# Fitting a minibinder to glutamyl-tRNA synthetase

This site on an alphaproteobacterial glutamyl-tRNA synthetase posed a problem of mixed chemistry. Long, flexible arginines and lysines lay among aromatic and aliphatic side chains, so a partner had to cover nonpolar surface while compensating any charges it drew out of water.

The target sequence: MTQQALLAAVLSAIDRANAADPTLEQVDANCEPAALLYGQRMSQVLDEFAPEAGELLRIAVRGQHIERWKRPRKDYPEGRAGYLTWRRDAARYHAERVCELMAAEGYDAASMQRVASLIRKEAIKRDADAQTLEDVACLVFMRAYFSPFADKRTPEELYRIVEKTARKMSPEGRRAALLLPLPAELVPAIEAAE

The starting design, a helical minibinder of 94 residues: GEADEIIIELLEEFALVLGINLGVDPEELAKQFIELYENGDYEELLAILEEYAEDFDDLEDYADVISELIKSGNADREAVEKYLDAIEEVEEYF

The predicted pose of the binder on its target:
Amino acid sequence: MTQQALLAAVLSAIDRANAADPTLEQVDANCEPAALLYGQRMSQVLDEFAPEAGELLRIAVRGQHIERWKRPRKDYPEGRAGYLTWRRDAARYHAERVCELMAAEGYDAASMQRVASLIRKEAIKRDADAQTLEDVACLVFMRAYFSPFADKRTPEELYRIVEKTARKMSPEGRRAALLLPLPAELVPAIEAAE
Amino acid sequence: GEADEIIIELLEEFALVLGINLGVDPEELAKQFIELYENGDYEELLAILEEYAEDFDDLEDYADVISELIKSGNADREAVEKYLDAIEEVEEYF
């Protein structure tokens, strides 16, 4: 089987898993499973932002939140420690599930370990692929998920959150964010993150 | 003061999550962090928290908030909680 065929098979398997999400999101005239839509948006932004991205990064990007509804936050204690424990448990679950799908398609252990490391965020510093994953996630948030989030918050709160988000991004990621149709008052928050 | 209470609570939460990740006693970590804070060894404390936050991405937000509170001295518990709640909501997308 060619590498192109293996990649397509894993991405299809991730999509099939996420199609079972009972949470639906309205997109124009359609309702889509939320987890499926998230993965598709991640891949679309990756293709636009880093079209030369390698196979393993494409798998990590599409699968980062595979079956996220199966580890719901509500099963964890309230409070900051419960939240952080949930985040780590969810990332471990996502990595395990993606690696299972990769193994079923015949990927070797080194490839699975690389994807798992990206999903668990074990190599963020000095890892260009980890930085690209973070840039893409930030861009997806700003493009597709920002408006409902912003509607609940004051301009001061939004400025602080956008500045924090932009600080996670590379200079290239921040330049891409400035091309998004964000409210003009938030542009300085992205520029301040430099 | 109220700023001290908030910072100590955040240091305890930081230590709890760190202890779980490292498999060590979180009370020992919290004692070390709180002792540095209470002695006024802020530069050493913040450097340690930042180093751990490099290894455990989930802790970076706490290190940032603790640093801001120490540097500003501004103790607004509601504002801190709203900010961390908002960060938690955004981080669910990452």

Every structure and binding outcome here was computed, and none was measured. All mutations were in the binder. Each mutant was built from the working design, the best up to that point, and replaced it only if predicted to bind better.

## 1. D58→S

With D58→S, recognition of the target was predicted to continue essentially unaltered. The aspartate, in helix 4, had rested against target L84 and R87 and formed a salt bridge with the arginine. Serine only grazed target L84, suggesting that this ion pair was dispensable. The working design kept its aspartate.

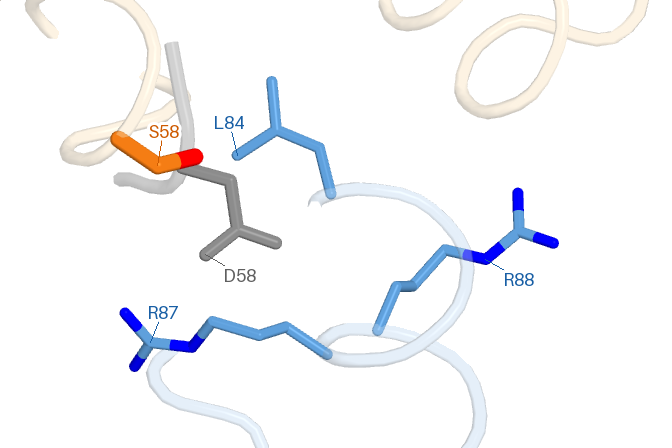
D58→S near target L84, R87 and R88, with the old side chain gray, the new one orange and target residues blue. Dashes in these pictures mark polar contacts in a single prediction; the description keeps to bonds found in a majority of the models.

## 2. N21→E and D58→E

N21→E with D58→E, compared with the working design, produced roughly equivalent predicted binding. In helix 1, position 21 exchanged a hydrogen bond to target R88 for a salt bridge to target R92. The longer acid at 58 still touched target L84 but lost R87. Gain and loss may have cancelled, and neither mutation was kept.

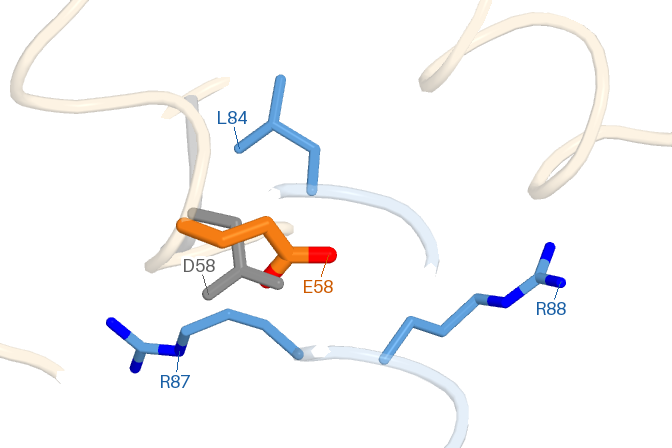
D58→E beside target L84, R87 and R88.

## 3. K31→E and V90→A

As a result of K31→E and V90→A, predicted affinity was gained. In helix 5, alanine lay against target F141 and F149 as valine had, while binder A86, E91 and F94 picked up contacts with target R153, K168 and F141, respectively. The smaller side chain may have let the helix settle closer.

Position 31, in helix 2, made no lasting contact before or after, although reversing its charge could have suited the basic site from a distance. The two effects could not be separated, and both mutations were carried forward.

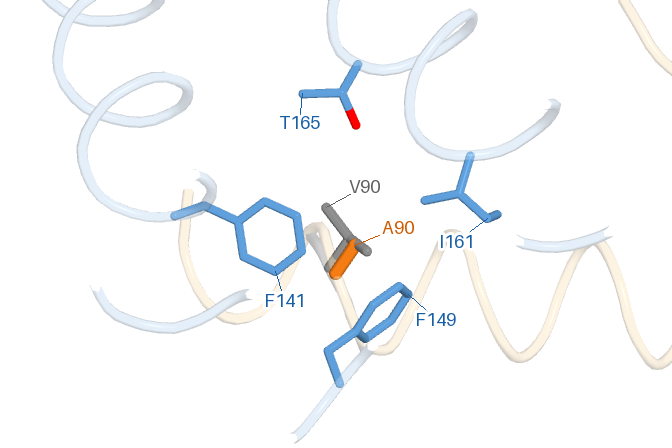
V90→A among target F141, F149, I161 and T165.

## 4. L16→I, E88→M and E89→W

Together, L16→I, E88→M and E89→W made predicted binding weaker. In helix 1, isoleucine scarcely reached target A81, which leucine had covered. In helix 5, methionine stayed against target R80 and Y83, and tryptophan against target F149, but the glutamates' salt bridges to target R80, K152 and R153 disappeared. Lost charge pairing was a plausible cause, though no single mutation could be blamed. All were dropped.

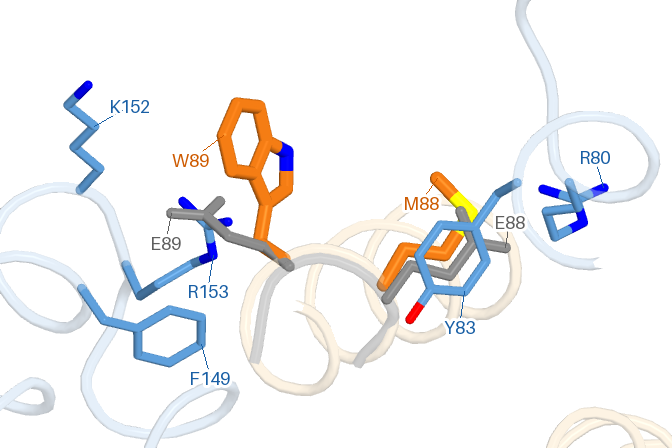
E88→M and E89→W with target R80, Y83, F149, K152 and R153.

## 5. E91→N, Y93→F and F94→I

E91→N, Y93→F and F94→I, at the C terminus, gave a mutant predicted to bind better than the working design. Asparagine gave up the salt bridge to target K168 but retained a backbone hydrogen bond with target R87. Phenylalanine preserved the tyrosine's contacts with target Y38, F141 and Y145, so the hydroxyl appeared unnecessary.

The terminal isoleucine still nestled against target A137, C138 and F141, though no longer against T165 or K168. These changes, mostly losses, did not explain the improvement. All three mutations entered the working design.

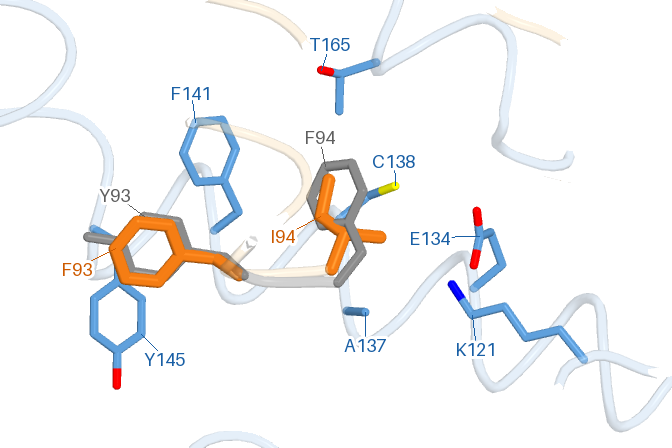
F94→I and Y93→F near target A137, C138, F141, Y145 and T165.

## 6. V17→E

Once V17→E was made, recognition was predicted to improve. Valine in helix 1 had touched target A81 and L84. Glutamate retained the leucine contact and formed a salt bridge with target R88, which binder I20 now also met. Its methylenes probably supplied some of valine's packing while its carboxylate reached the neighbouring charge. The mutation was kept.

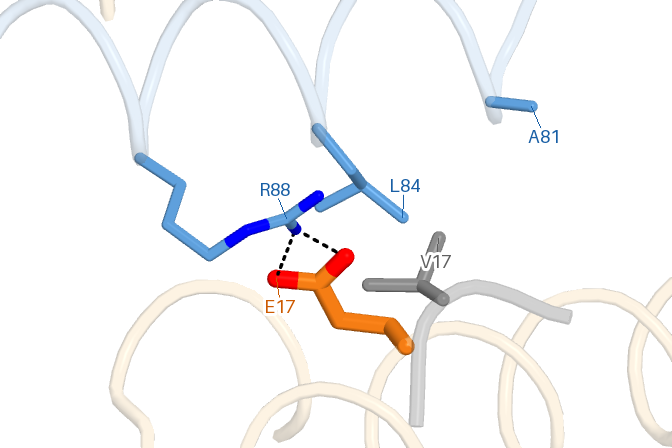
V17→E beside target A81, L84 and R88.

## 7. E81→Y, I87→A and N91→D

Relative to the working design, E81→Y, I87→A and N91→D in helix 5 produced similar modelled binding. Tyrosine lost the salt bridge to target R80, and alanine remained against target K164. The new aspartate paired with target K164 and K168, but binder D64 and D61 lost their bridges to those lysines. The acids seemed merely to have traded places, and the mutant was set aside.

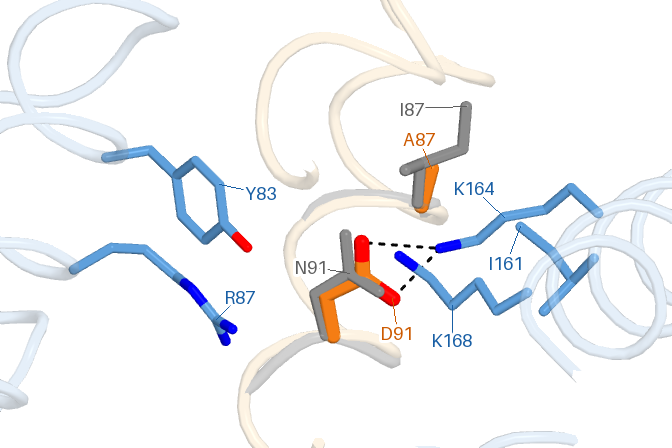
N91→D and I87→A with target Y83, R87, I161, K164 and K168.

## 8. D57→P

As a result of D57→P, computed affinity rose. The aspartate, early in helix 4, had sat close to the like charge of target E134. Proline removed that charge and leaned on target I124, while binder I87 regained contact with target I161. Relief of repulsion and added nonpolar packing probably both helped, and proline is generally well tolerated in a helix's first turn. It joined the working design.

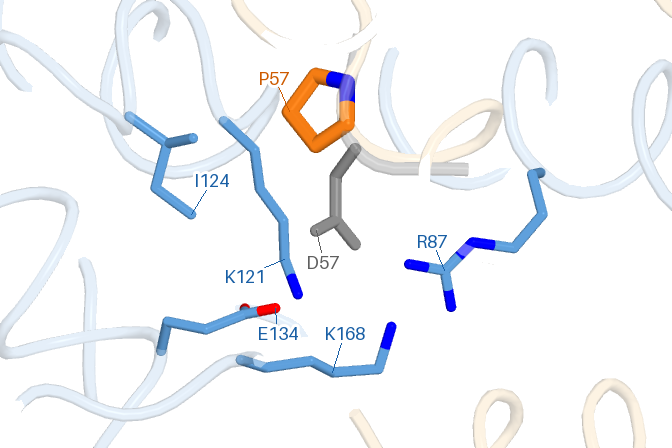
D57→P near target K121, I124, E134 and K168.

## 9. I20→E

I20→E made modelled binding weaker. This helix 1 position stayed against target R88 and even gained a salt bridge to it, but binder E17 lost its packing there, and contacts around target R80 shifted. A second acid may have competed with binder E17 for the same arginine. Isoleucine stayed.

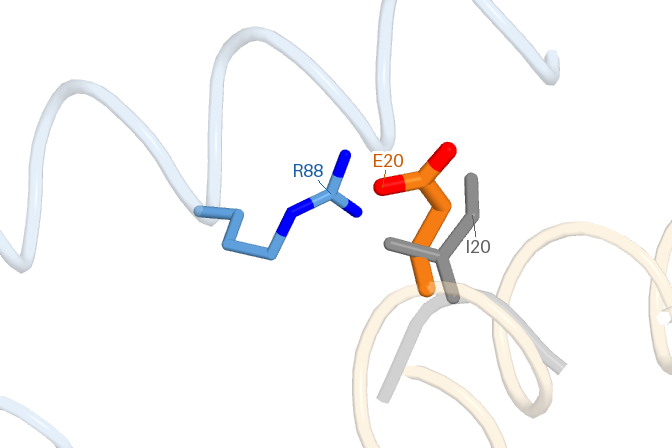
I20→E beside target R88.

## 10. E17→K, E68→Y and E89→V

E17→K, E68→Y and E89→V gave a mutant expected to bind far more poorly than the working design. Lysine lost the pairing with target R88. Tyrosine, in helix 4, held no stable contact where glutamate had bridged target R160 and K164. Valine still touched target F149 but could not pair with target K152 or R153. Removing acids from three helices at once probably accounted for the large loss, and the mutant was discarded.

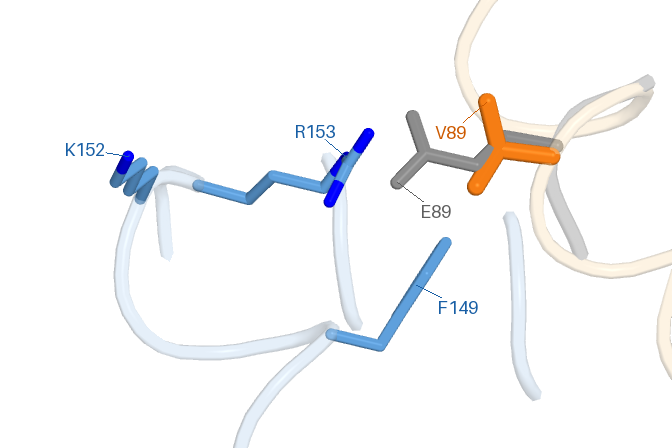
E89→V with target F149, K152 and R153.

## 11. D58→E and E89→V

With D58→E and E89→V in place, recognition was predicted to deteriorate. Glutamate at 58 preserved the salt bridge to target R87, whereas valine again forfeited those to target K152 and R153. Binder D85 and E88 also lost their bridges to target R80. Since position 58 had tolerated earlier changes, E89→V was the likelier cause, though it was not tested alone. Neither was retained.

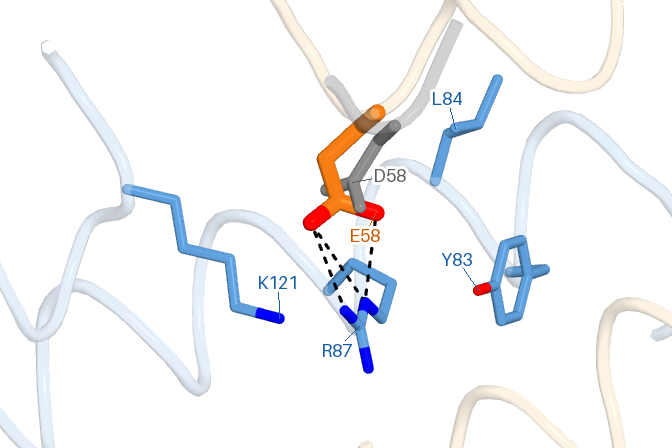
D58→E among target Y83, L84, R87 and K121.

## 12. E88→Y

E88→Y, compared with the working design, produced looser predicted binding. The ring lay against target R80 and Y83, as glutamate had, but offered the arginine no countercharge. Binder E9 and E13 paired with that arginine instead, apparently without making up the difference. The mutation was dropped.

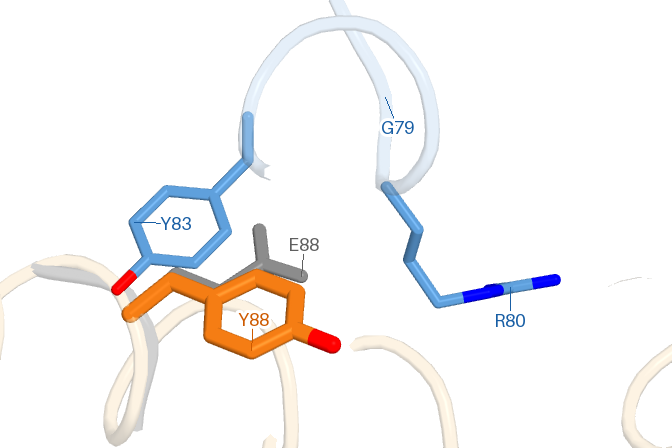
E88→Y beside target G79, R80 and Y83.

## 13. I87→D

As a result of I87→D, predicted affinity was lost. Isoleucine in helix 5 had touched target I161 and K164. Aspartate gained salt bridges to target K164 and K168, but the contact with target I161 vanished, as did binder D61's bridge to target K168. Alanine had been tolerated here in a combined mutant, so the cost may have come more from partly burying a charge than from losing bulk. Isoleucine was retained.

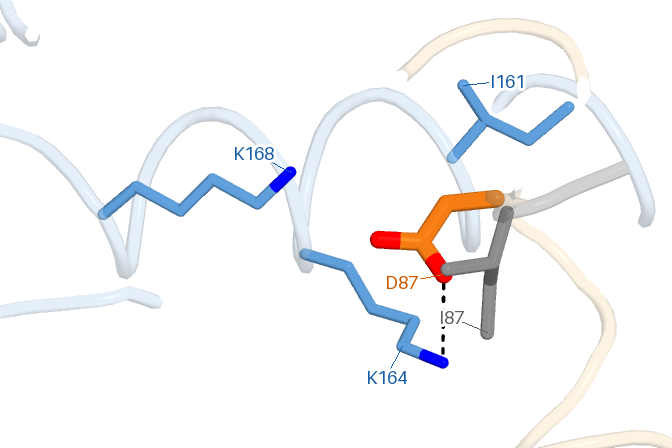
I87→D with target I161, K164 and K168.

## 14. D58→N and D85→R

D58→N with D85→R made no appreciable difference to predicted binding. Asparagine replaced the salt bridge to target R87 with a hydrogen bond, and the new arginine in helix 5 found no steady partner. Target R80 lost its bridges to binder positions 85 and 88 but gained one to binder E13, which perhaps compensated here. The working design was unchanged.

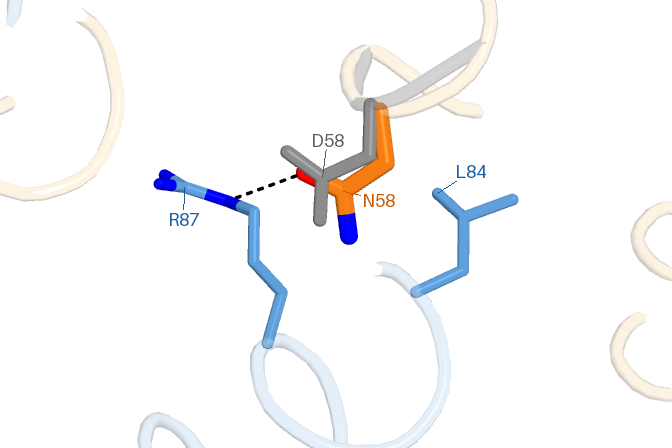
D58→N beside target L84 and R87.

## 15. I94→M

I94→M gave a mutant predicted to be on par with the working design. The longer terminal side chain kept target A137, C138 and F141 and reached T165 and K168 as well, but a backbone hydrogen bond with target Q64 was lost. Wider contact brought no evident advantage, so isoleucine stayed.

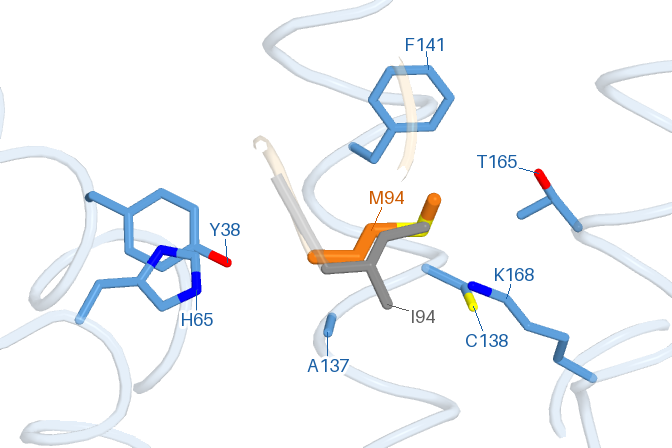
I94→M among target A137, C138, F141, T165 and K168.

## 16. E60→Q and E88→I

When E60→Q and E88→I were made, recognition was predicted to deteriorate sharply. Glutamine in helix 4 only brushed target K125 and K164, where glutamate had formed a salt bridge with the former. Isoleucine lay against target R80 and Y83 without the ion pair. Neutralizing both acids may have compounded the cost, although their shares were unresolved. Both mutations were dropped.

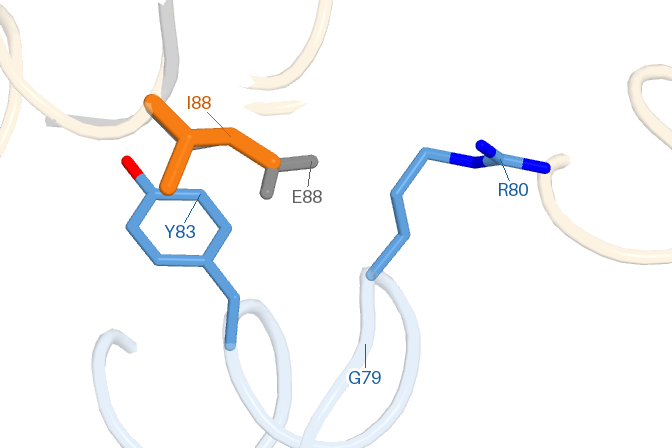
E88→I beside target G79, R80 and Y83.

## 17. E88→W

Set against the working design, E88→W produced looser modelled binding. Tryptophan maintained contact with target R80 and Y83, but the arginine lost its salt bridges to binder positions 85 and 88 and its packing with binder Y62, pairing instead with binder E9 and E13. Like tyrosine, this larger ring seemed a poor substitute for the acid and was not kept.

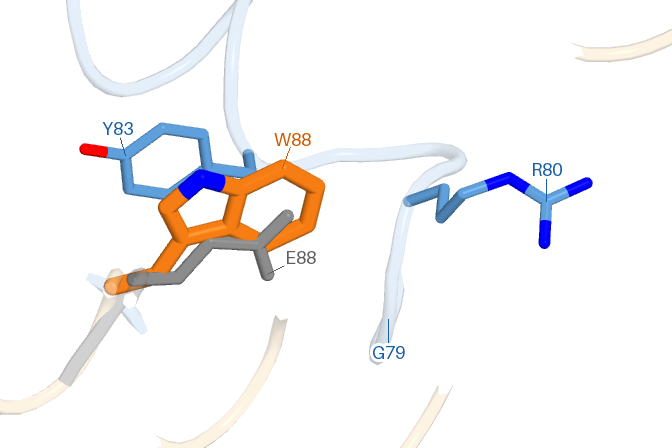
E88→W near target G79, R80 and Y83.

## 18. E88→N

As a result of E88→N, computed affinity fell. The shorter, neutral side chain touched target Y83 but lost both packing and charge pairing with target R80. Polarity alone therefore seemed insufficient, and the position probably favored glutamate's combination of reach and charge. Glutamate was retained.

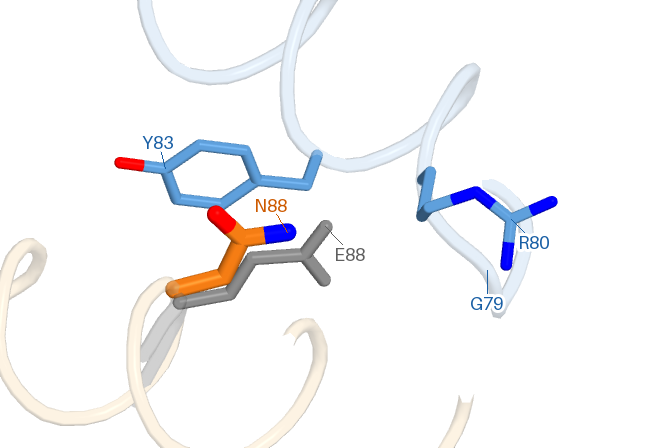
E88→N with target G79, R80 and Y83.

## The final design and the target's preferences

The best design was mutant 8, which carried V17→E, K31→E, D57→P, V90→A, E91→N, Y93→F and F94→I. It was predicted to bind far better than the starting design, and its interface was modelled with confidence.

Its sequence: GEADEIIIELLEEFALELGINLGVDPEELAEQFIELYENGDYEELLAILEEYAEDFPDLEDYADVISELIKSGNADREAVEKYLDAIEEANEFI

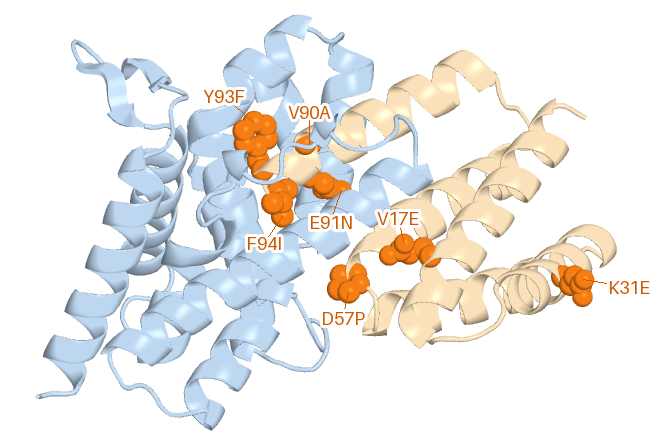
The final complex, with the target pale blue, the binder pale orange and side chains that differ from the start as orange spheres.

The predictions favored well-placed acids facing the target's basic residues: binder E17 at target R88, binder E88 at target R80 and, on evidence from combined mutants, binder E89 at target K152 and R153. Every replacement of binder E88 fared worse, although mutant 14 kept the glutamate and lost its bridge without penalty, so that ion pair was probably not the whole explanation. Binder E60 and E68 may also have contributed, but neither was changed alone.

Between the charges, the favored binder offered nonpolar side chains: I20 against target R88, P57 against target I124, I87 against target I161, and A90, F93 and I94 around target F141. Backbone hydrogen bonds also anchored its C terminus, where methionine served about as well as isoleucine. Position 58 accepted several polar residues.

The predictions argued against exchanging the key glutamates for hydrophobic bulk, leaving an acid beside target E134, or putting acids in place of the binder's isoleucines at 20 and 87. A new salt bridge appeared to help when it engaged an unpaired target charge, and offered no predicted gain where another binder acid already served that partner.